Q: The target is a YpoC-like domain-containing protein from Bacillales.

Target sequence: MSERHFPLDTVFNQWYSEKDGIAKFFRDRNTQAARAPMKKHIANFFAVLFEINNLQLNNSDEVIEQVDKLKIKPINSKERLSFLIESPTHYHSFIQLSEMFEELEKQYRKLLAIEQNKTRITDQ

Starting minibinder: EEEEEEEDEEEEEEEAREFRSSLIQLVVSNPDDAGDAGEMAREFRRLRRRFPNLSRFDRQFLRILLEILLSEEE

The two are predicted to dock like this:
């Protein structure tokens, strides 16, 4: 079933289609214009990160503390996400978000390739 | 009694999967390029009302997303 994978592709595609416009806002020092799209894509990243990991954690831990337990995640995700949430309109936050999307997509695509190989072997 | 606890866990897991699936669909259903954080926050609040018995994890997760979107500077 590909329903879970299809919606996640949409999140990555939206980021890549919009990131150049966000970069222009920062180049023009228009951080006010960058605020809404940065908040949108930080929220989207956070949601897709947990969905990729299909995480079912015990209910006693805080969500941000459970980021370190994720198997598929960017490097230093807990600290980088905490910074994004705290300071969404800084240029450094845009750089981190861009790198985090690239890092997450690479791992996600590797996961999909492994799953597709297993499916083809089983079908054959 | 043990069977009741197992059934309750299965119901909670199924509700959590339904919530997360609905959340992802909401995230990916962007009506235009403008991206309206206020409208997303209203949809997340509507989703919270639809699932009143969310786990503590999922309630906190939704609260974090709302906090991101509803920042006053926006």
């Amino acid at each position: 079933m590909s329903e879970r994978h299809f919606p996640l592709d949409t999140v990555f595609n939206q980021w890549y289609s919009e990131k150049d416009g966000i970069a222009k806002f920062f180049r023009d020092r228009n951080t006010q214009a960058a605020r809404a799209p940065m908040k949108k894509h930080i929220a989207n990243f956070f949601a897709v990160l947990f969905e990729i990991n299909n995480l079912q954690l015990n209910n006693s831990d805080e969500v941000i503390e459970q980021v370190d337990k994720l198997k598929i995640k960017p490097i230093n995700s807990k600290e980088r996400l905490s910074f994004l949430i705290e300071s969404p309109t800084h240029y450094h936050s845009f750089i981190q978000l861009s790198e985090m999307f690239e890092e997450l997509e690479k791992q996600y695509r590797k996961l999909l390739a492994i799953e597709q190989n297993k499916t083809r072997i089983t079908d054959q | 009694e043990e069977e009741e606890e197992e059934e309750d866990e299965e119901e909670e897991e199924e509700e959590a999967r339904e919530f997360r699936s609905s959340l992802i669909q909401l995230v990916v259903s962007n009506p235009d390029d403008a991206g309206d954080a206020g409208e997303m926050a209203r949809e997340f609040r509507r989703l919270r009302r639809r699932f009143p018995n969310l786990s503590r994890f999922d309630r906190q997760f939704l609260r974090i997303l709302l906090e991101i979107l509803l920042s006053e500077e926006e």

A: Every structure and effect described here is computed by prediction, not measured.

Q: Is predicted binding impaired by the binder substitutions F57M+F61S+I68V?

A: Yes, severely, so the starting design remains the baseline. Its two phenylalanines share target Phe50 and Val63, while its Ile68 lies against target Ile42 and Ile85. The variant cannot be placed reliably, perhaps because so much nonpolar surface goes at once.

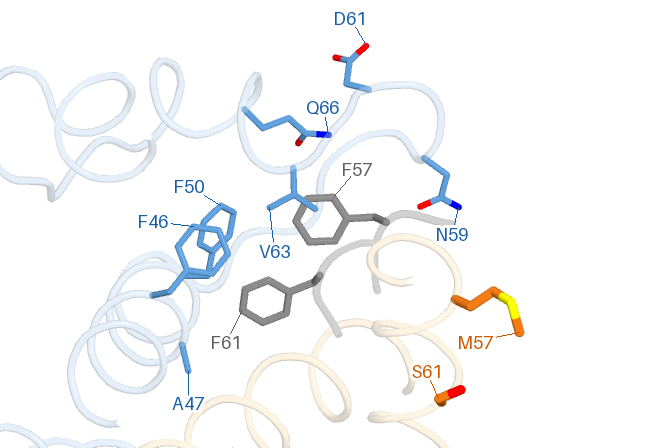
F57M+F61S overlaid on the earlier pose near target Phe50 and Val63, with old side chains gray, new ones orange and target residues blue. Throughout, dashed lines are the polar contacts of just the one model drawn; a bond that most other predictions lack is treated as absent in the text.

Q: Is modelled binding enhanced by E13H+N30L+R56L?

A: No, it is essentially unaltered, and the baseline stays. Binder Leu30 gains a backbone hydrogen bond to target Lys40, and Leu56 meets target Asn59 as arginine does.

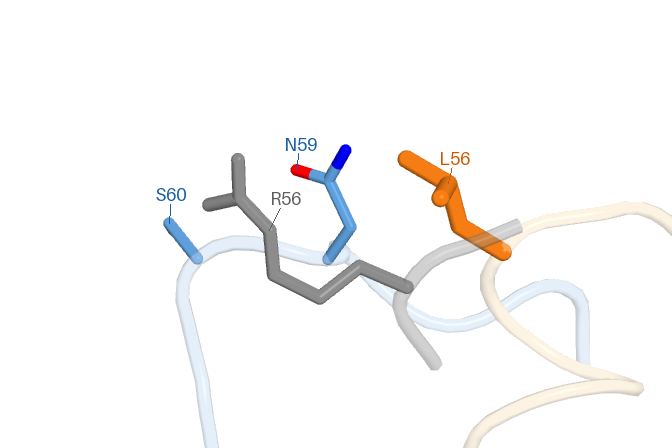
R56L beside target Asn59 and Ser60.

Q: Does I24M reduce predicted binding?

A: No, it increases it, and this becomes the baseline. Methionine keeps isoleucine's contacts with target Ala47 and Glu51 but gives up target Leu8. Its flexible, unbranched chain may fit this patch more comfortably.

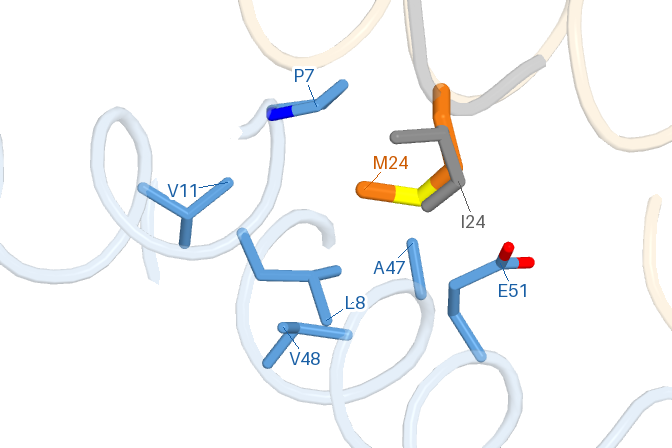
I24M among target Leu8, Ala47 and Glu51.

Q: Could Q25S+M40A+F61Y boost the expected affinity?

A: No, it likely stays level, so none is kept. The binder sits differently, with its Tyr61 against target Ala43, Asn44 and Ala47, away from target Phe46 and Phe50. Neither other new residue makes a lasting contact.

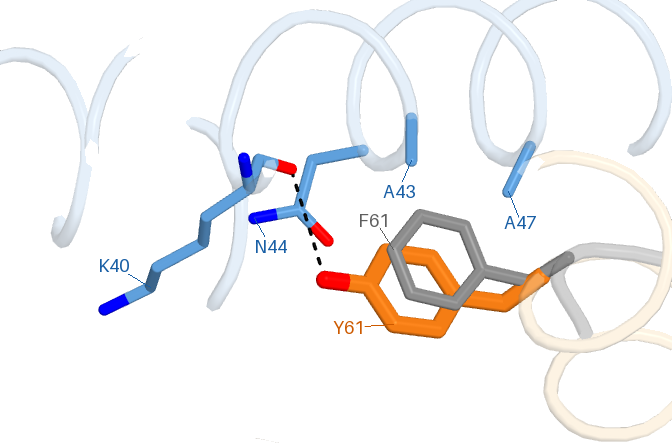
F61Y near target Ala43, Asn44 and Ala47, with the old binder overlaid on the new pose.

Q: Is binding impaired by A37L+R56K?

A: Not at all; it is predicted to improve, and both carry forward. Leu37, on the binder's second helix, rests on target Ala36 and Lys39, probably filling space alanine cannot reach. Binder Lys56 loses arginine's hydrogen bond to the backbone of target Ser60.

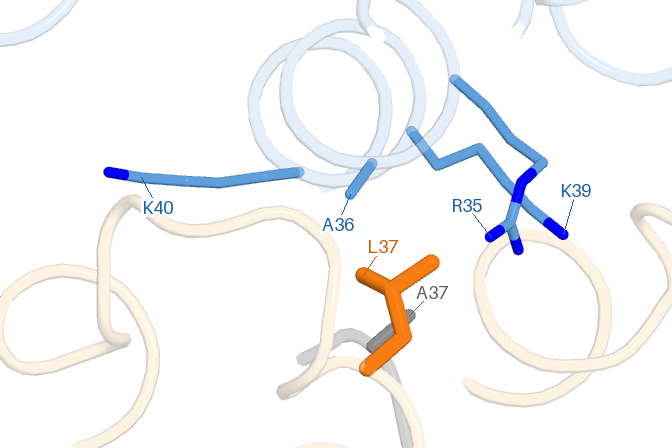
A37L beside target Ala36 and Lys39.

Q: Is predicted binding enhanced by V27G+D32N+L69Q?

A: No, it is diminished, and the baseline stands. In a changed pose, binder position 27 leaves target Asn44, and position 32 loses a salt bridge to target Lys40. Binder Gln69 trades packing against target Ala43 for a hydrogen bond to target Lys39. Any of these could contribute.

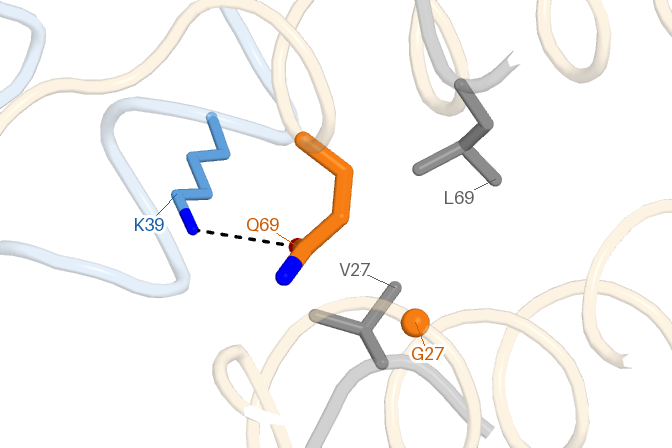
L69Q+V27G with target Lys39, the old binder overlaid on the new pose.

Q: Does D32S+F57T+F61L reduce modelled binding?

A: No, it increases it, giving a new baseline. Binder Ser32 meets target Pro37, giving up the salt bridge but also a like charge near target Glu18. Binder Leu61 still reaches target Phe50, while Thr57 only grazes the target. Relieved repulsion may help, and neither aromatic ring appears essential.

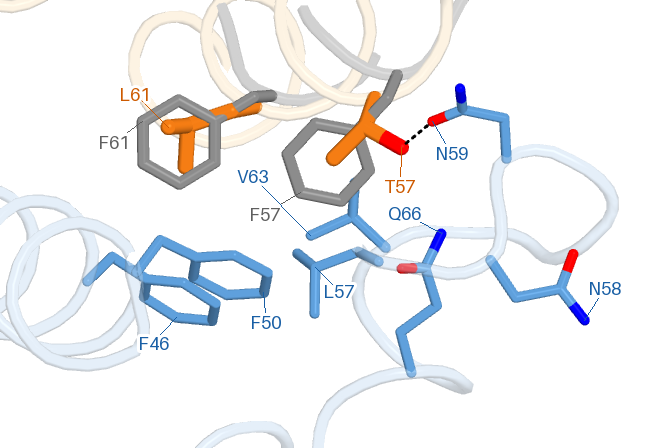
F57T+F61L near target Phe46, Phe50 and Val63.

Q: Could V28A+S55F+E73D boost affinity?

A: No, predicted binding falls sharply, so they are dropped. In the baseline, binder Val28 lies on target Pro7 and Thr10, Glu73 touches target Pro88, and Ser55 has no stable partner. Shortening the first two may cost packing, but the variant's placement is too uncertain to tell.

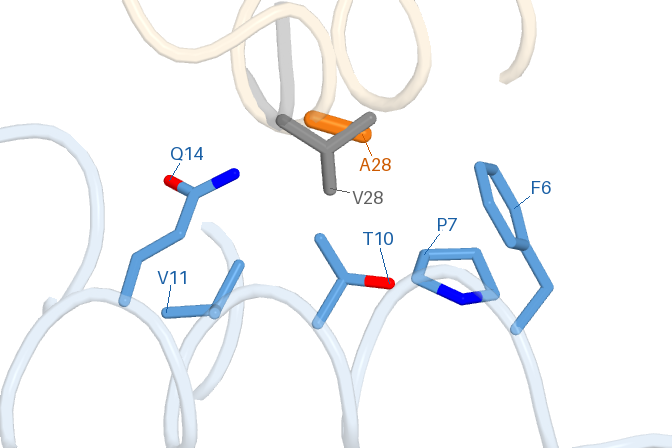
V28A near target Pro7, Thr10 and Gln14.

Q: Is computed binding impaired by V28I+Q60V+E74Q?

A: No, it is enhanced, and all three join the baseline. Binder Ile28 offers a larger nonpolar group to target Pro7 and Thr10 and keeps its backbone hydrogen bond to target Gln14. The other two new residues make little contact, while binder Thr57 and Glu73 gain hydrogen bonds, so the credit is unclear.

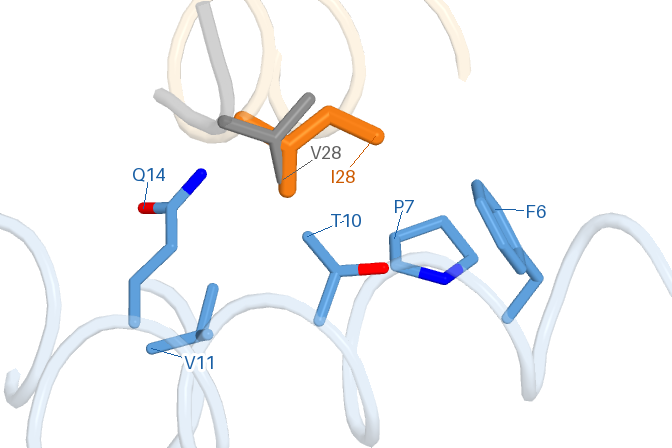
V28I near target Pro7, Thr10 and Gln14.

Q: Is binding enhanced by D58E+L65F?

A: No, it is predicted to be greatly diminished, and neither is kept. Binder Glu58 has no stable partner, while Phe65 covers target Ala47 as well as Ala43. The pose shifts and binder Met24 loses target Ala47 and Glu51, suggesting that the ring crowds the first helix away.

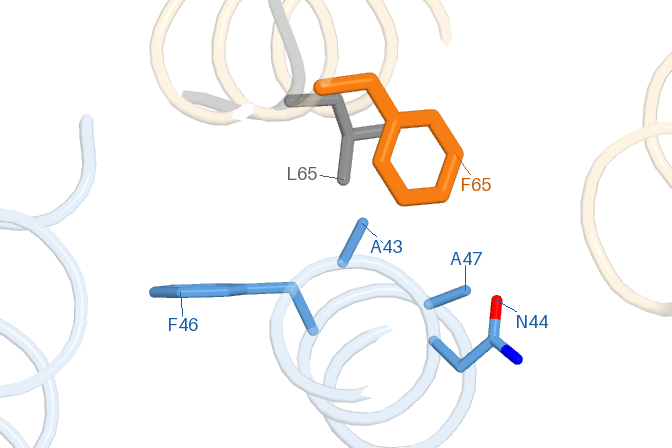
L65F beside target Ala43 and Ala47.

Q: Does M24V+V27L+E67V reduce predicted binding?

A: Yes, substantially, so the baseline holds. Binder Val24 keeps target Pro7 but loses Ala47 and Glu51, consistent with a need for reach. Binder Leu27 still meets target Asn44, whereas position 67 lets go of target Ile85.

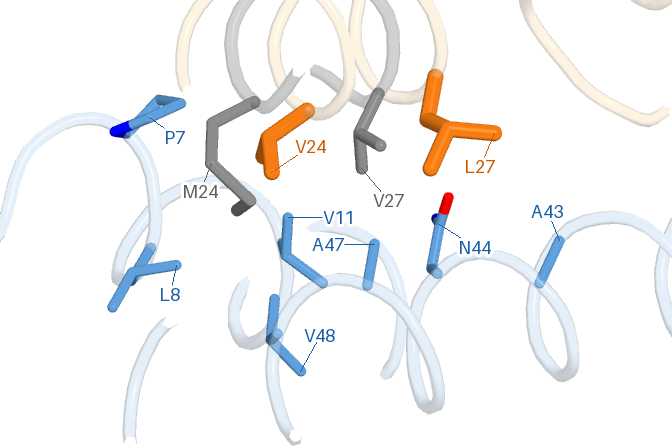
M24V+V27L near target Pro7, Asn44 and Ala47.

Q: Could S71A+E72A boost the expected affinity?

A: No, it likely lowers it a great deal, and both are discarded. Binder Ala71 keeps the backbone hydrogen bonds to target Arg35 and Lys39 but lacks serine's side-chain bond to that lysine. This may matter, as may removing the binder's negative Glu72 from beside target Arg35.

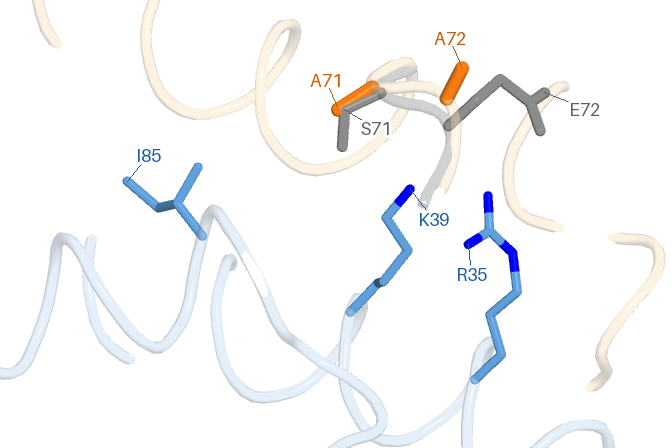
S71A+E72A near target Arg35 and Lys39.

Q: Is modelled binding impaired by I68Q+E72D+E73Q?

A: Yes, heavily, leaving the baseline unchanged. No dependable pose emerges. In the baseline, binder Ile68 nestles among target Ile42, Ala43, Phe46 and Ile85, a nonpolar patch that probably suits glutamine poorly. The two tail substitutions could also contribute.

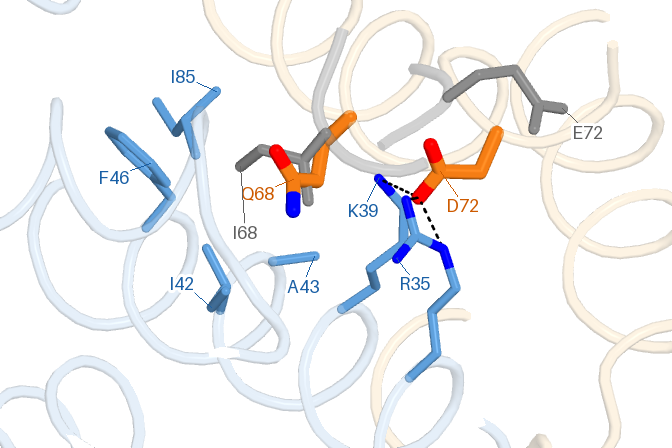
I68Q+E72D near target Arg35, Ile42, Phe46 and Ile85.

Q: Is predicted binding enhanced by L37M+I64L+E72S?

A: No, it is diminished, so this round is set aside. Binder Leu64 adds contacts with target Val63 and Ile85, but the pose shifts. Target Lys39 loses both its packing with binder position 37 and its hydrogen bond to the backbone of binder Ile68, which may outweigh those gains.

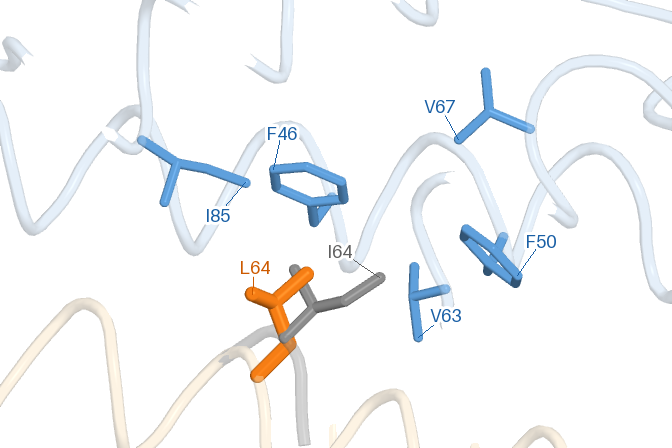
I64L among target Phe46, Val63 and Ile85.

Q: Does R20Q+P31G+V60G reduce computed binding?

A: No, it increases it, and the baseline takes all three. Binder Gln20 forms a hydrogen bond with target Asn54, where arginine only rests against it. Binder Gly31 makes a backbone hydrogen bond to target Lys40, perhaps because removing proline frees the loop. Binder Gly60 makes little contact, but nearby Lys56 now engages target Asn59 and Ser60.

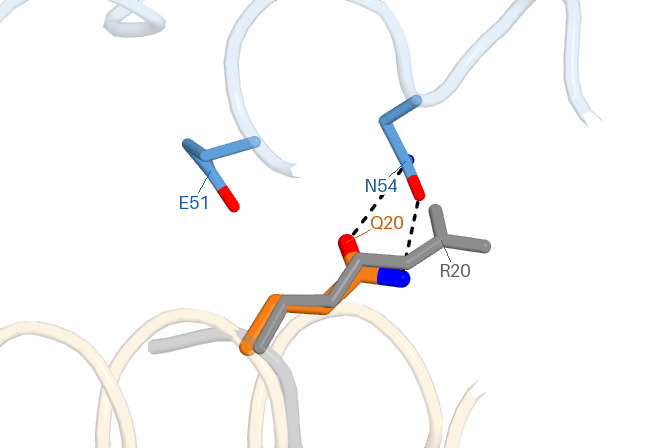
R20Q beside target Glu51 and Asn54.

Q: Could G35E+L65I boost affinity?

A: No, binding is predicted to stay level, and neither is adopted. Binder Ile65 meets target Ala43 just as leucine does, and binder Glu35 finds no lasting partner.

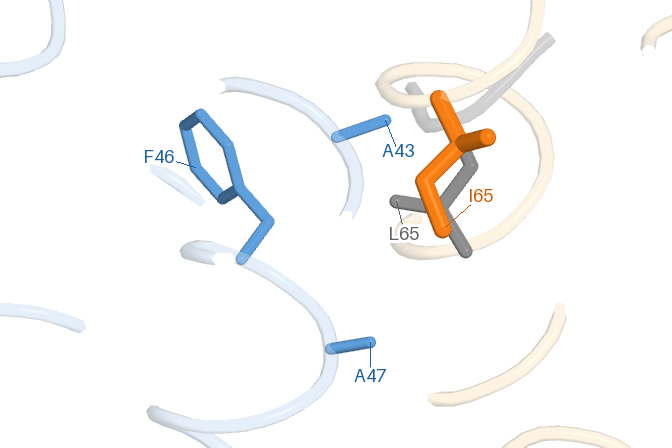
L65I near target Ala43, Phe46 and Ala47.

Q: Is predicted binding impaired by L37K+L61E+L65E?

A: Yes, drastically, so the leucines stay. Binder Leu37, Leu61 and Leu65 cover target Ala36, Phe50 and Ala43, respectively. The variant has no trustworthy placement, but burying charges there is probably costly, and the new lysine would lie near target Lys39 and Lys40.

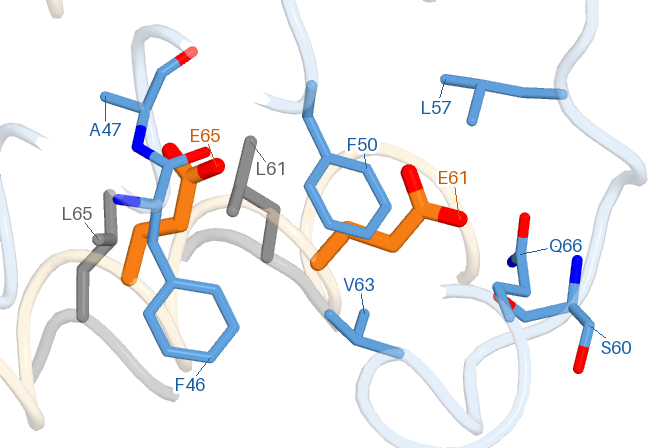
L61E+L65E overlaid on the earlier pose near target Phe46, Ala47 and Phe50.

Q: Is modelled binding enhanced by N30F+A34E+L65I+E73G?

A: Yes, it is enhanced, and all four are kept. Binder Phe30 gains a backbone hydrogen bond to target Lys40, and binder Ser32 and Leu69 gain hydrogen bonds to target Glu18 and Lys39, respectively. Yet binder positions 34 and 65 loosen their packing, and position 73 loses its salt bridge to target Arg35. The contacts do not fully explain the gain.

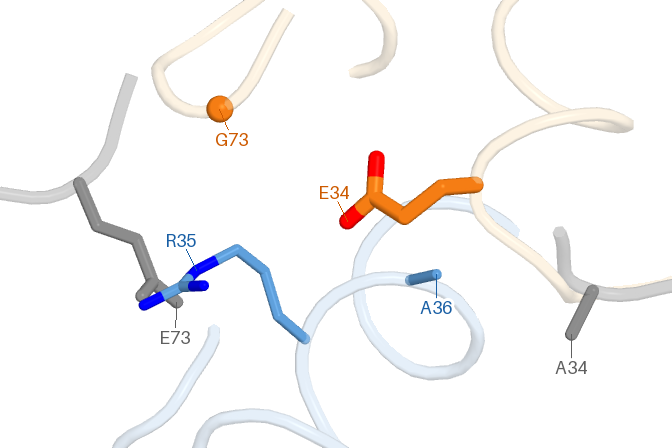
E73G+A34E near target Arg35 and Ala36, with the old binder overlaid on the new pose.

Q: Which design is best overall?

A: The one from that round, which has a confidently modelled interface and is predicted to bind far better than the start.

Final sequence: EEEEEEEDEEEEEEEAREFQSSLMQLVISFGSDEGDLGEMAREFRRLRRRFPNLSKTDRGLLRIILEILLSEGQ

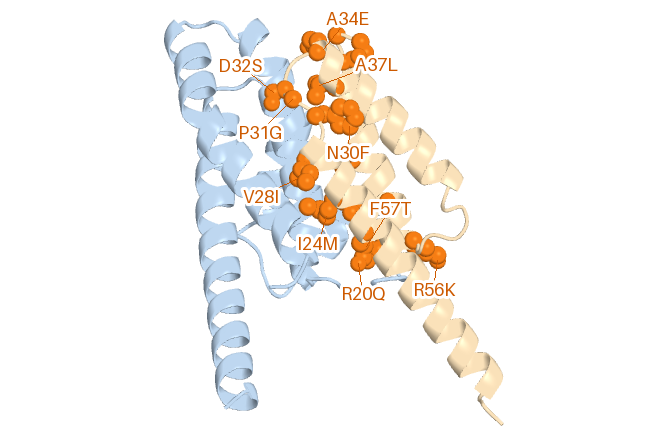
The final complex, with the target pale blue, the binder pale orange and side chains that differ from the start as orange spheres.

Q: What does this target want from a binder?

A: The predictions favor a nonpolar face on the binder's third helix, with Leu61, Ile64, Ile68 and Leu69 covering the patch around target Ala43, Phe46, Phe50 and Ile85. They also favor a long, flexible Met24 against target Ala47 and Glu51, the only substitution tested alone. Branched nonpolar residues suit binder position 28, on target Pro7 and Thr10, and position 37, on target Ala36 and Lys39.

Around that core, they favor backbone hydrogen bonds to target Lys39 and Lys40 and small polar residues at binder positions 32, 57 and 71, although Ser71 bonds only through its backbone in the final model. They disfavor charged or polar replacements in the core, an aromatic ring at binder position 65, and shorter side chains at 24 and 28. Each of those cautions is inferred from substitutions made in groups.